Interviewer: Which surface of the target, a PqqD family protein from an unclassified Rothia, does this binder cover?

Designer: A patch of strands, with a short helix to one side and loops at the edges. The 90-residue minibinder lays its own strands across it. Every structure and binding effect here is a computed prediction, not a measurement.

Interviewer: The target sequence is: MLYSRHRASAFTLRSDVESTENFETDCLYIANLETSVISIIDGVGIAIWNLLEEPIEDIDLIAAVAQIFGETSEVVAEGTLTFLEHLQESGFVEIQ

The starting binder is: SVLDKVDPNKENLVILEEPYEDGKRAVIIIIVKPGKGGKLILFVAVLEAKSPDEIEVEYSKEIKKSVEELLEKLKKKFGNFEIKKEILIQ

Predicted starting complex, target first:
């Protein structure tokens, strides 16, 4: 399935807001500006969001996540797909 | 009030949503940190939908007014602060 960011989504990294390089963990603030649904995302979710900058097939997204974190696609597939479903249900991504 | 949960001795995250046009909203994010001499340090991000036909910052006066009102409440409750960064994201 081909996934893309919702057109009304807006987002920023906490590190970009604070203009800092030194923090133990970063997080992403995302909002659907049509619905006002807001989520705070960290860890692997930030990588997934970055990979959605352009439309991407779920299988290619899973492979990219696996490569980034030094795991096999089998290890990350379920968690990645579950996260994509949550993003889609919350209005942050669309299936084309 | 969301400001009632702010602790001036630690890092705080304040998130507000503000309606501003029919069916559109903005999200205001304020990170509040303790600074030198007991003075608060603020980082402000506003996430705002942009009209395809409009770019100018001044068009967002309702949201800017809402931010200013929130900052005035913060000042009244906790005293002076320094805004290190204020950004608009669209």
């Amino acid at each position: 399935m081909l996934y893309s960011r919702h057109r009304a989504s807006a987002f920023t990294l906490r590190s970009d807001v604070e203009s800092t390089e030194n923090f133990e963990t970063d997080c992403l603030y995302i909002a659907n500006l049509e619905t006002s649904v807001i989520s705070i995302i960290d860890g692997v979710g930030i990588a997934i969001w970055n990979l959605l900058e352009e439309p991407i097939e779920d299988i290619d997204l899973i492979a990219a996540v696996a490569q980034i974190f030094g795991e096999t696609s089998e290890v990350v597939a379920e968690g990645t797909l579950t996260f994509l479903e949550h993003l889609q249900e919350s209005g942050f991504v669309e299936i084309q | 009030s969301v400001l009632d949960k702010v602790d001036p001795n630690k890092e705080n995250l304040v998130i507000l949503e503000e309606p501003y046009e029919d069916g559109k909203r903005a999200v205001i994010i304020i990170i509040v940190k303790p600074g030198k001499g007991g003075k608060l340090i603020l980082f402000v991000a506003v996430l705002e939908a942009k009209s395809p036909d409009e770019i100018e910052v001044e068009y967002s006066k309702e949201i800017k007014k809402s931010v200013e009102e929130l900052l005035e409440k913060l000042k009244k409750k906790f005293g002076n602060f320094e805004i290190k960064k204020e950004i608009l994201i669209q």

How do they meet?

Designer: Binder L13, I15, V27 and I29 cover target Y29, L33 and I38. Binder I31, F43 and A45 gather around target V17 on the helix, while L47 rests on target A10 and T12. Binder E11 and K33 form salt bridges with target R14 and E18, respectively. This design is our first reference, and any variant predicted to be better replaces it.

Interviewer: For the K24R variant, which way does binding move?

Designer: Upward: predicted binding improves, so R24 enters the reference. Binder K24 only grazes target L33, and the arginine makes no lasting contact. Neighbouring binder R25 now packs against target L33 and E34, so the benefit may be indirect.

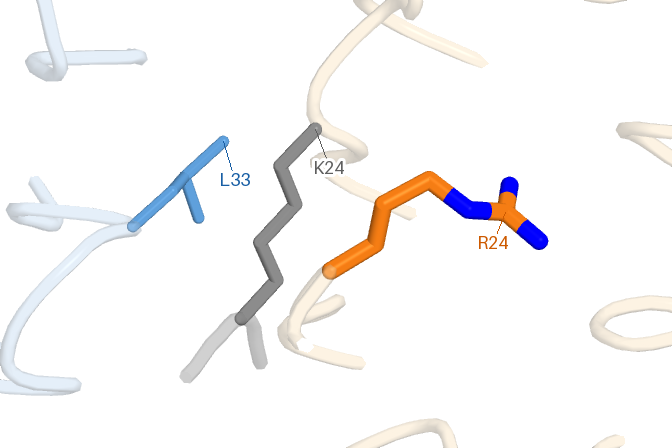
K24R beside target L33, with the old side chain gray, the new one orange and target residues blue. Here and below, any dashes link polar atoms that lie close in one sampled model; the text goes by what most predictions agree on, which may be fewer bonds.

Interviewer: Tell me if E17F+A26G+A49Q+I63T compromises binding.

Designer: It doesn't; predicted binding strengthens, and all four swaps carry forward. Binder E17 hydrogen-bonds to target S36, whereas F17 lies across A31, S36 and V37, a largely nonpolar spot that plausibly suits a ring. Binder G26 and Q49 only brush target L33, and T63 stays clear. The pose also shifts, with binder Y59 gaining a hydrogen bond to target T12, so no single swap can take the credit.

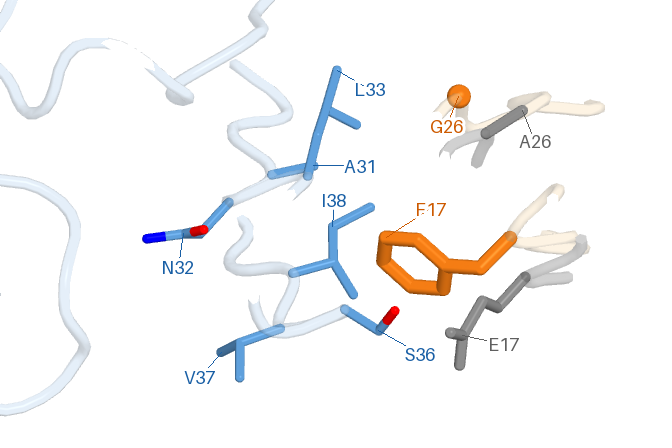
E17F and A26G with target A31, L33, S36, V37 and I38.

Interviewer: Does F17Y+K33E+F43R favour or disfavour binding?

Designer: It strongly disfavours it in the prediction, and the reference stays. No reliable pose emerges, so I can only reason from the old contacts. K33E replaces the salt-bridge partner of target E18 with a like charge, F43R puts a charge by target V17, and F17Y adds a hydroxyl near target A31 and V37. Any of them could contribute.

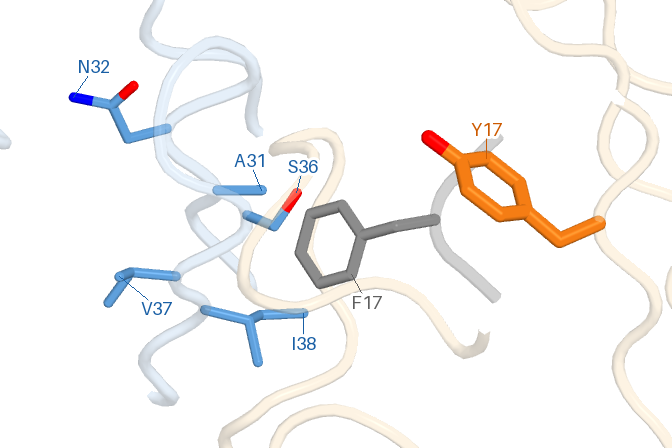
F17Y laid onto the earlier design's pose, with target A31, S36 and V37.

Interviewer: Would S51N be a step backward?

Designer: Yes, predicted binding worsens, so S51 stays. Neither serine nor asparagine holds a contact with the target. Binder Y59 loses its hydrogen bond to target T12, while binder K85 gains bonds to target D16 and S19. That exchange doesn't clearly explain the decline.

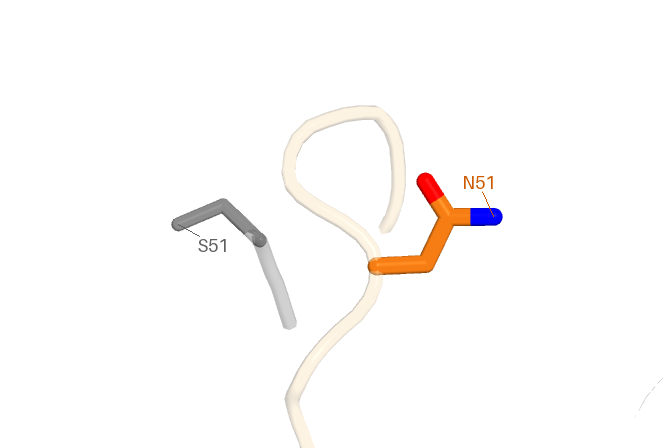
S51N, with the old binder laid onto the new pose and no target residue close enough to draw.

Interviewer: Does E18V+Y20F+R24K hurt binding?

Designer: No, it is predicted to help, and this becomes the reference, with lysine back at 24. None of these binder positions contacts the target steadily, before or after. Binder I29 picks up target I38, and Y59 and K85 make the same exchange as with S51N. Since the outcome is opposite, those hydrogen bonds are a poor guide.

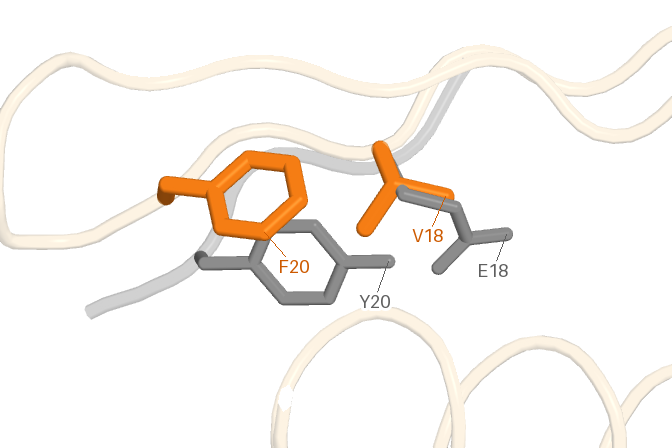
E18V and Y20F, with no target residue near enough to show.

Interviewer: What does L13F+L47F do to affinity?

Designer: It sharply reduces predicted affinity and leaves no dependable pose, so both leucines stay. In the reference, binder L13 sits against target Y29, and L47 against target A10, F11 and T12. Phenylalanine keeps the hydrophobic character but adds bulk, so I suspect crowding at one or both sites.

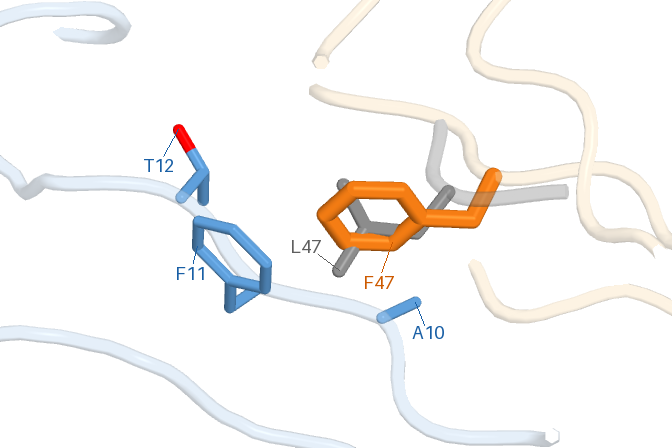
L47F with target A10, F11 and T12.

Interviewer: In which direction does N12Q+I87L take binding?

Designer: Upward in the prediction, and both swaps are kept. Binder position 12 stays off the target, and L87 gives up the contact I87 makes with target V17. Elsewhere, binder V27, I31 and I55 gain packing on target A31, Y29 and A10, respectively, while some contacts with target I38 disappear. A subtle reseating may be responsible.

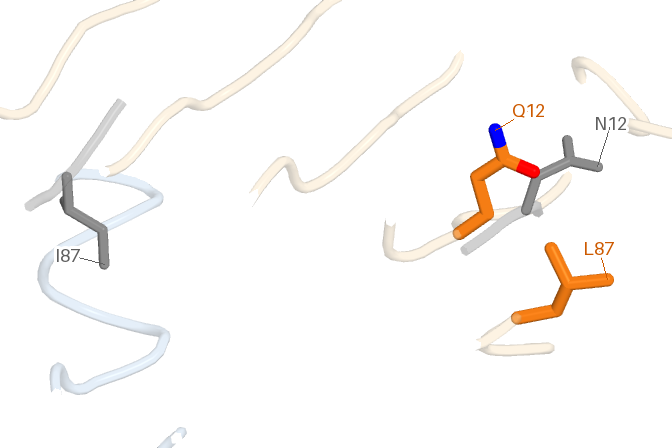
I87L and N12Q, with the old binder laid onto the new pose and no target residue within drawing range.

Interviewer: Is binding compromised by P52A+I55L?

Designer: Yes, severely, according to the prediction, so neither is adopted. Binder P52 skims target R7 from a loop and I55 packs on target A10, but neither replacement holds a contact. Binder Y59 also loses its contacts with target T12 and D16. Proline stiffens loops and isoleucine favours strands, so the swaps may loosen this edge.

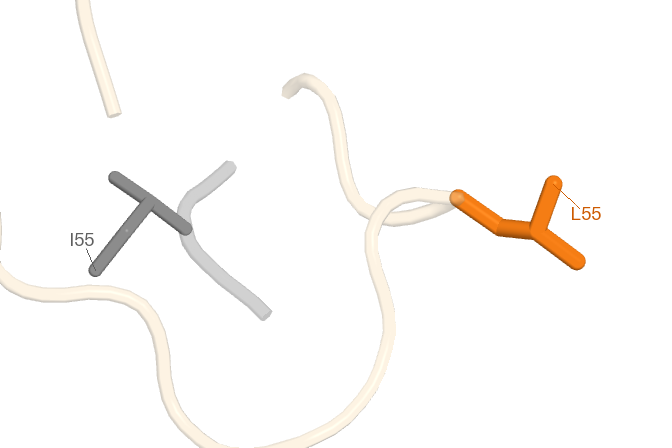
I55L, with the old binder laid onto the new pose and no target residue close enough to draw.

Interviewer: Comment on whether Q49W+I55N+K84Y favours binding.

Designer: It heavily disfavours predicted binding, and the reference stands. Binder Q49 hardly reaches the target, whereas W49 packs against target A8, L33 and E34 and hydrogen-bonds to the L33 backbone. But N55 loses target A10, and Y84 loses the lysine's hydrogen bond to the target S36 backbone. The pose shifts, and binder F17 leaves target A31. New contacts at one position need not improve the whole.

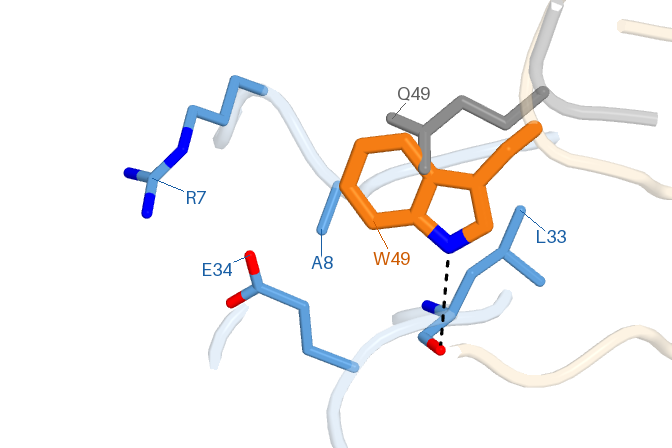
Q49W with target R7, A8, L33 and E34.

Interviewer: Would I15L+R25P+I29M set the binder back?

Designer: Yes, predicted binding worsens greatly, with no trustworthy pose, and we keep the reference. Binder I15 and I29 normally pack against target I38 and Y29, and their replacements have different shapes. Binder R25 hydrogen-bonds to the target L33 backbone, and proline there could distort the strand. This trial can't separate those explanations.

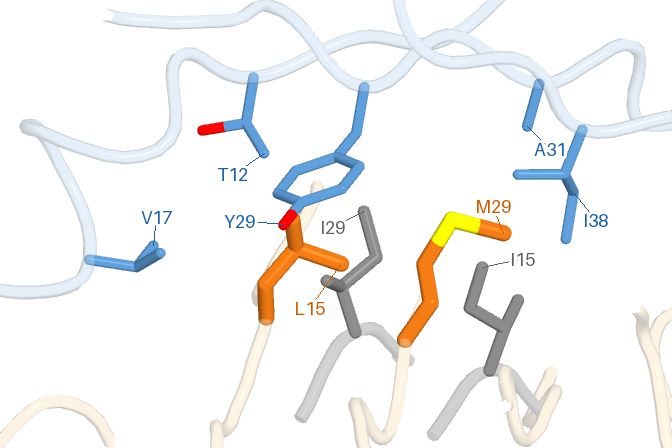
I29M and I15L with target T12, V17, Y29, A31 and I38.

Interviewer: Does F17R+R25H+A45D hurt?

Designer: Yes, it hurts badly in the prediction, and none carries forward. Again there is no credible pose to inspect. Arginine replaces the ring covering target A31, L33, S36 and V37, histidine shortens the side chain beside target L33, and aspartate replaces the alanine against target V17. Burying charges on nonpolar surfaces is a likely cost.

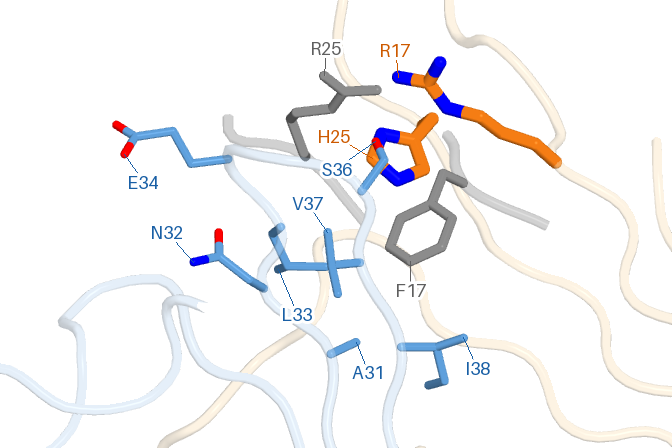
F17R and R25H laid onto the earlier design's pose, with target A31, L33, E34, S36 and V37.

Interviewer: What happens to affinity with K64A?

Designer: Predicted affinity rises, and A64 joins the reference. Neither residue has a stable target contact. Binder Q49 gains a hydrogen bond to the target R7 backbone and K85 one to the S36 backbone, while binder I31 leaves target Y29. The effect looks indirect, and the contacts don't reveal its cause.

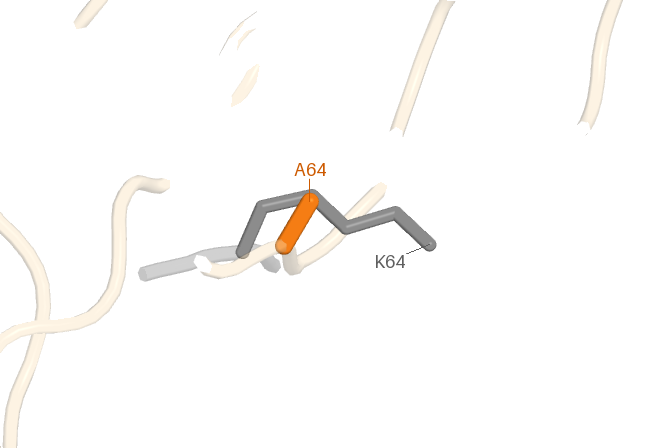
K64A, with no target residue near enough to show.

Interviewer: Which way does binding go with R25G+F43L?

Designer: There is no clear change in the prediction, so the reference stays. Binder R25 packs on target L33 and E34, while glycine scarcely reaches L33. Binder L43 covers target V17 and E18 just as F43 does. Apparently neither the long arginine nor that ring is essential.

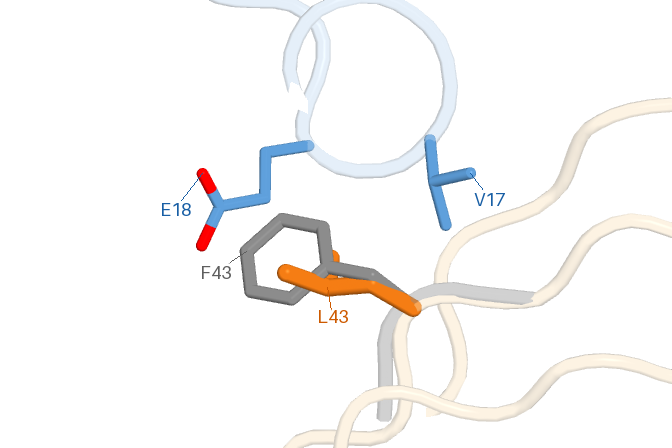
F43L with target V17 and E18.

Interviewer: Tell me whether R25Y+Y59L compromises binding.

Designer: No, predicted binding is about the same, and the reference is unchanged. Binder Y25 keeps contact with target L33 but not E34. Binder L59 retains the tyrosine's packing on target D16 and V17 without its hydrogen bond to T12, which suggests that bond is dispensable.

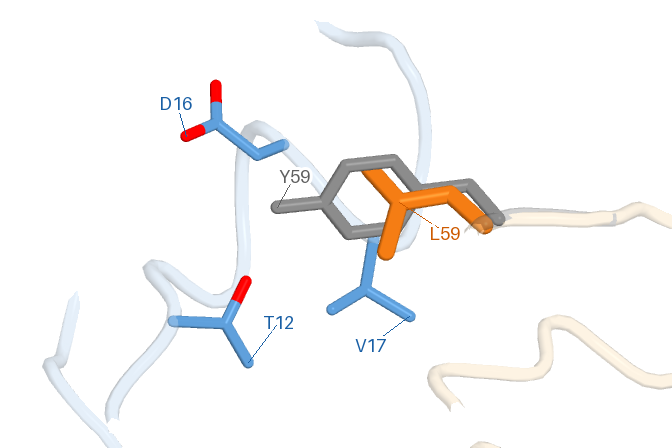
Y59L with target T12, D16 and V17.

Interviewer: Does F17K+I55E+Y59R favour or disfavour binding?

Designer: It strongly disfavours modelled binding and is dropped. Binder K17 hydrogen-bonds to the target S36 backbone and touches I38, but abandons A31, L33 and V37. Binder E55 keeps target A10 and adds A8 and L33, while R59 keeps target T12 and D16 but loses V17. Contacts persist, yet charged groups now replace hydrophobic ones, probably a poor exchange.

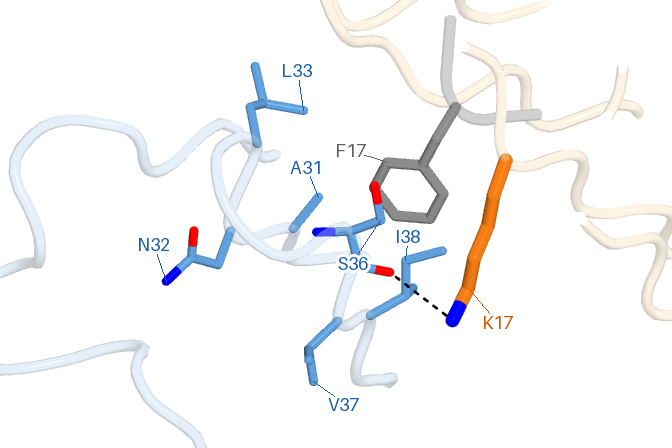
F17K with target A31, L33, S36, V37 and I38.

Interviewer: Would F17K alone be a step backward?

Designer: Yes, a large one in the prediction, so F17 stays. Of the ring's partners on the target, A31, L33, S36 and V37, lysine retains only S36. Binder L47 also loses target T12. This swap is enough by itself for a steep decline, and I infer that covering this nonpolar spot helps seat the binder.

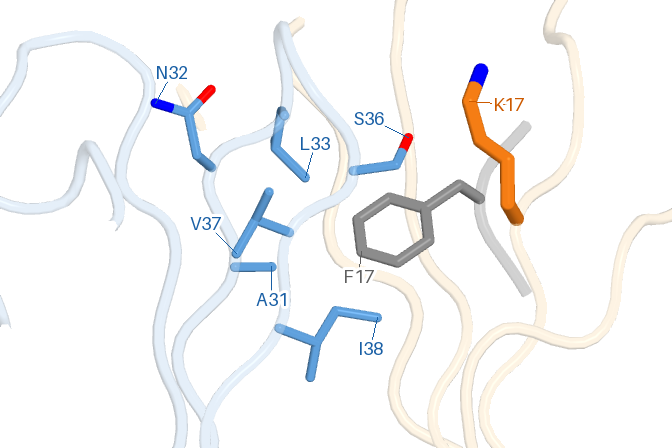
The single swap F17K with target A31, L33, S36, V37 and I38.

Interviewer: Does I31L+F43Y hurt binding?

Designer: No, predicted binding is essentially unchanged, and we keep the reference. Binder L31 lets go of target R14, but both new residues still pack against target V17 and E18. This side seems to tolerate modest changes that preserve that cover.

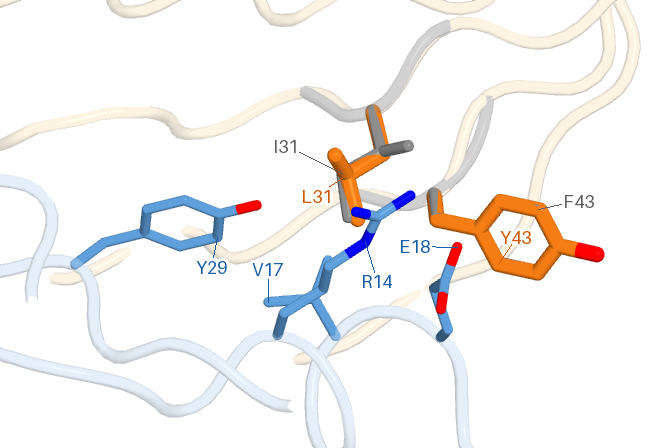
I31L and F43Y with target R14, V17, E18 and Y29.

Interviewer: Which design comes out best overall?

Designer: The reference established by K64A. It carries N12Q+E17F+E18V+Y20F+A26G+A49Q+I63T+K64A+I87L, has a confidently modelled interface, and is predicted to bind far better than the start.

Its sequence is: SVLDKVDPNKEQLVILFVPFEDGKRGVIIIIVKPGKGGKLILFVAVLEQKSPDEIEVEYSKETAKSVEELLEKLKKKFGNFEIKKELLIQ

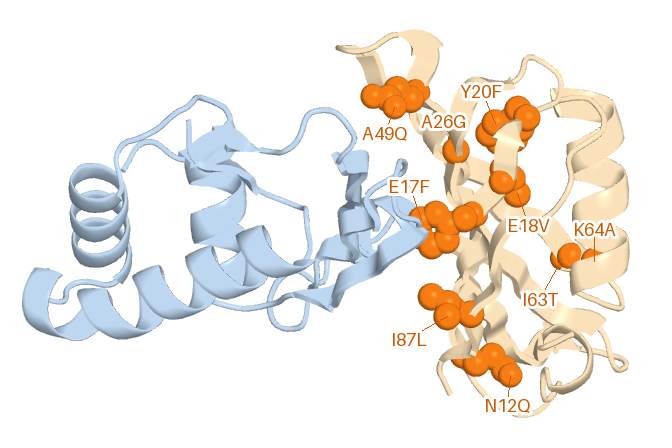
The whole final complex, with the target pale blue, the binder pale orange and side chains that differ from the start as orange spheres.

Interviewer: So what does this target want from a binder?

Designer: The predictions favour hydrophobic cover across its strands and helix. The clearest case is phenylalanine at binder 17, over target A31, L33, S36 and V37. Aliphatic residues support it: binder L13 and I29 on target Y29, I15 on I38, V27 on A31 and L33, and L47 and I55 around A10. By target V17, the favoured design keeps a small A45, while binder 31, 43 and 59 accept the similar hydrophobic or aromatic replacements tried.

Polar contacts line the rim, with binder E11, K33 and D53 pairing with target R14, E18 and R7, though no trial isolates their value. Binder 25 tolerates both glycine and tyrosine.

The predictions argue most directly against lysine at binder 17. With less certainty, since those swaps come in groups, they also disfavour new charges at 43, 45, 55 or 59, charge reversal at 33, larger rings at 13 or 47, proline at 25, and disturbing P52 and I55. Positions away from the target can move predicted binding either way, so contacts alone are an incomplete guide.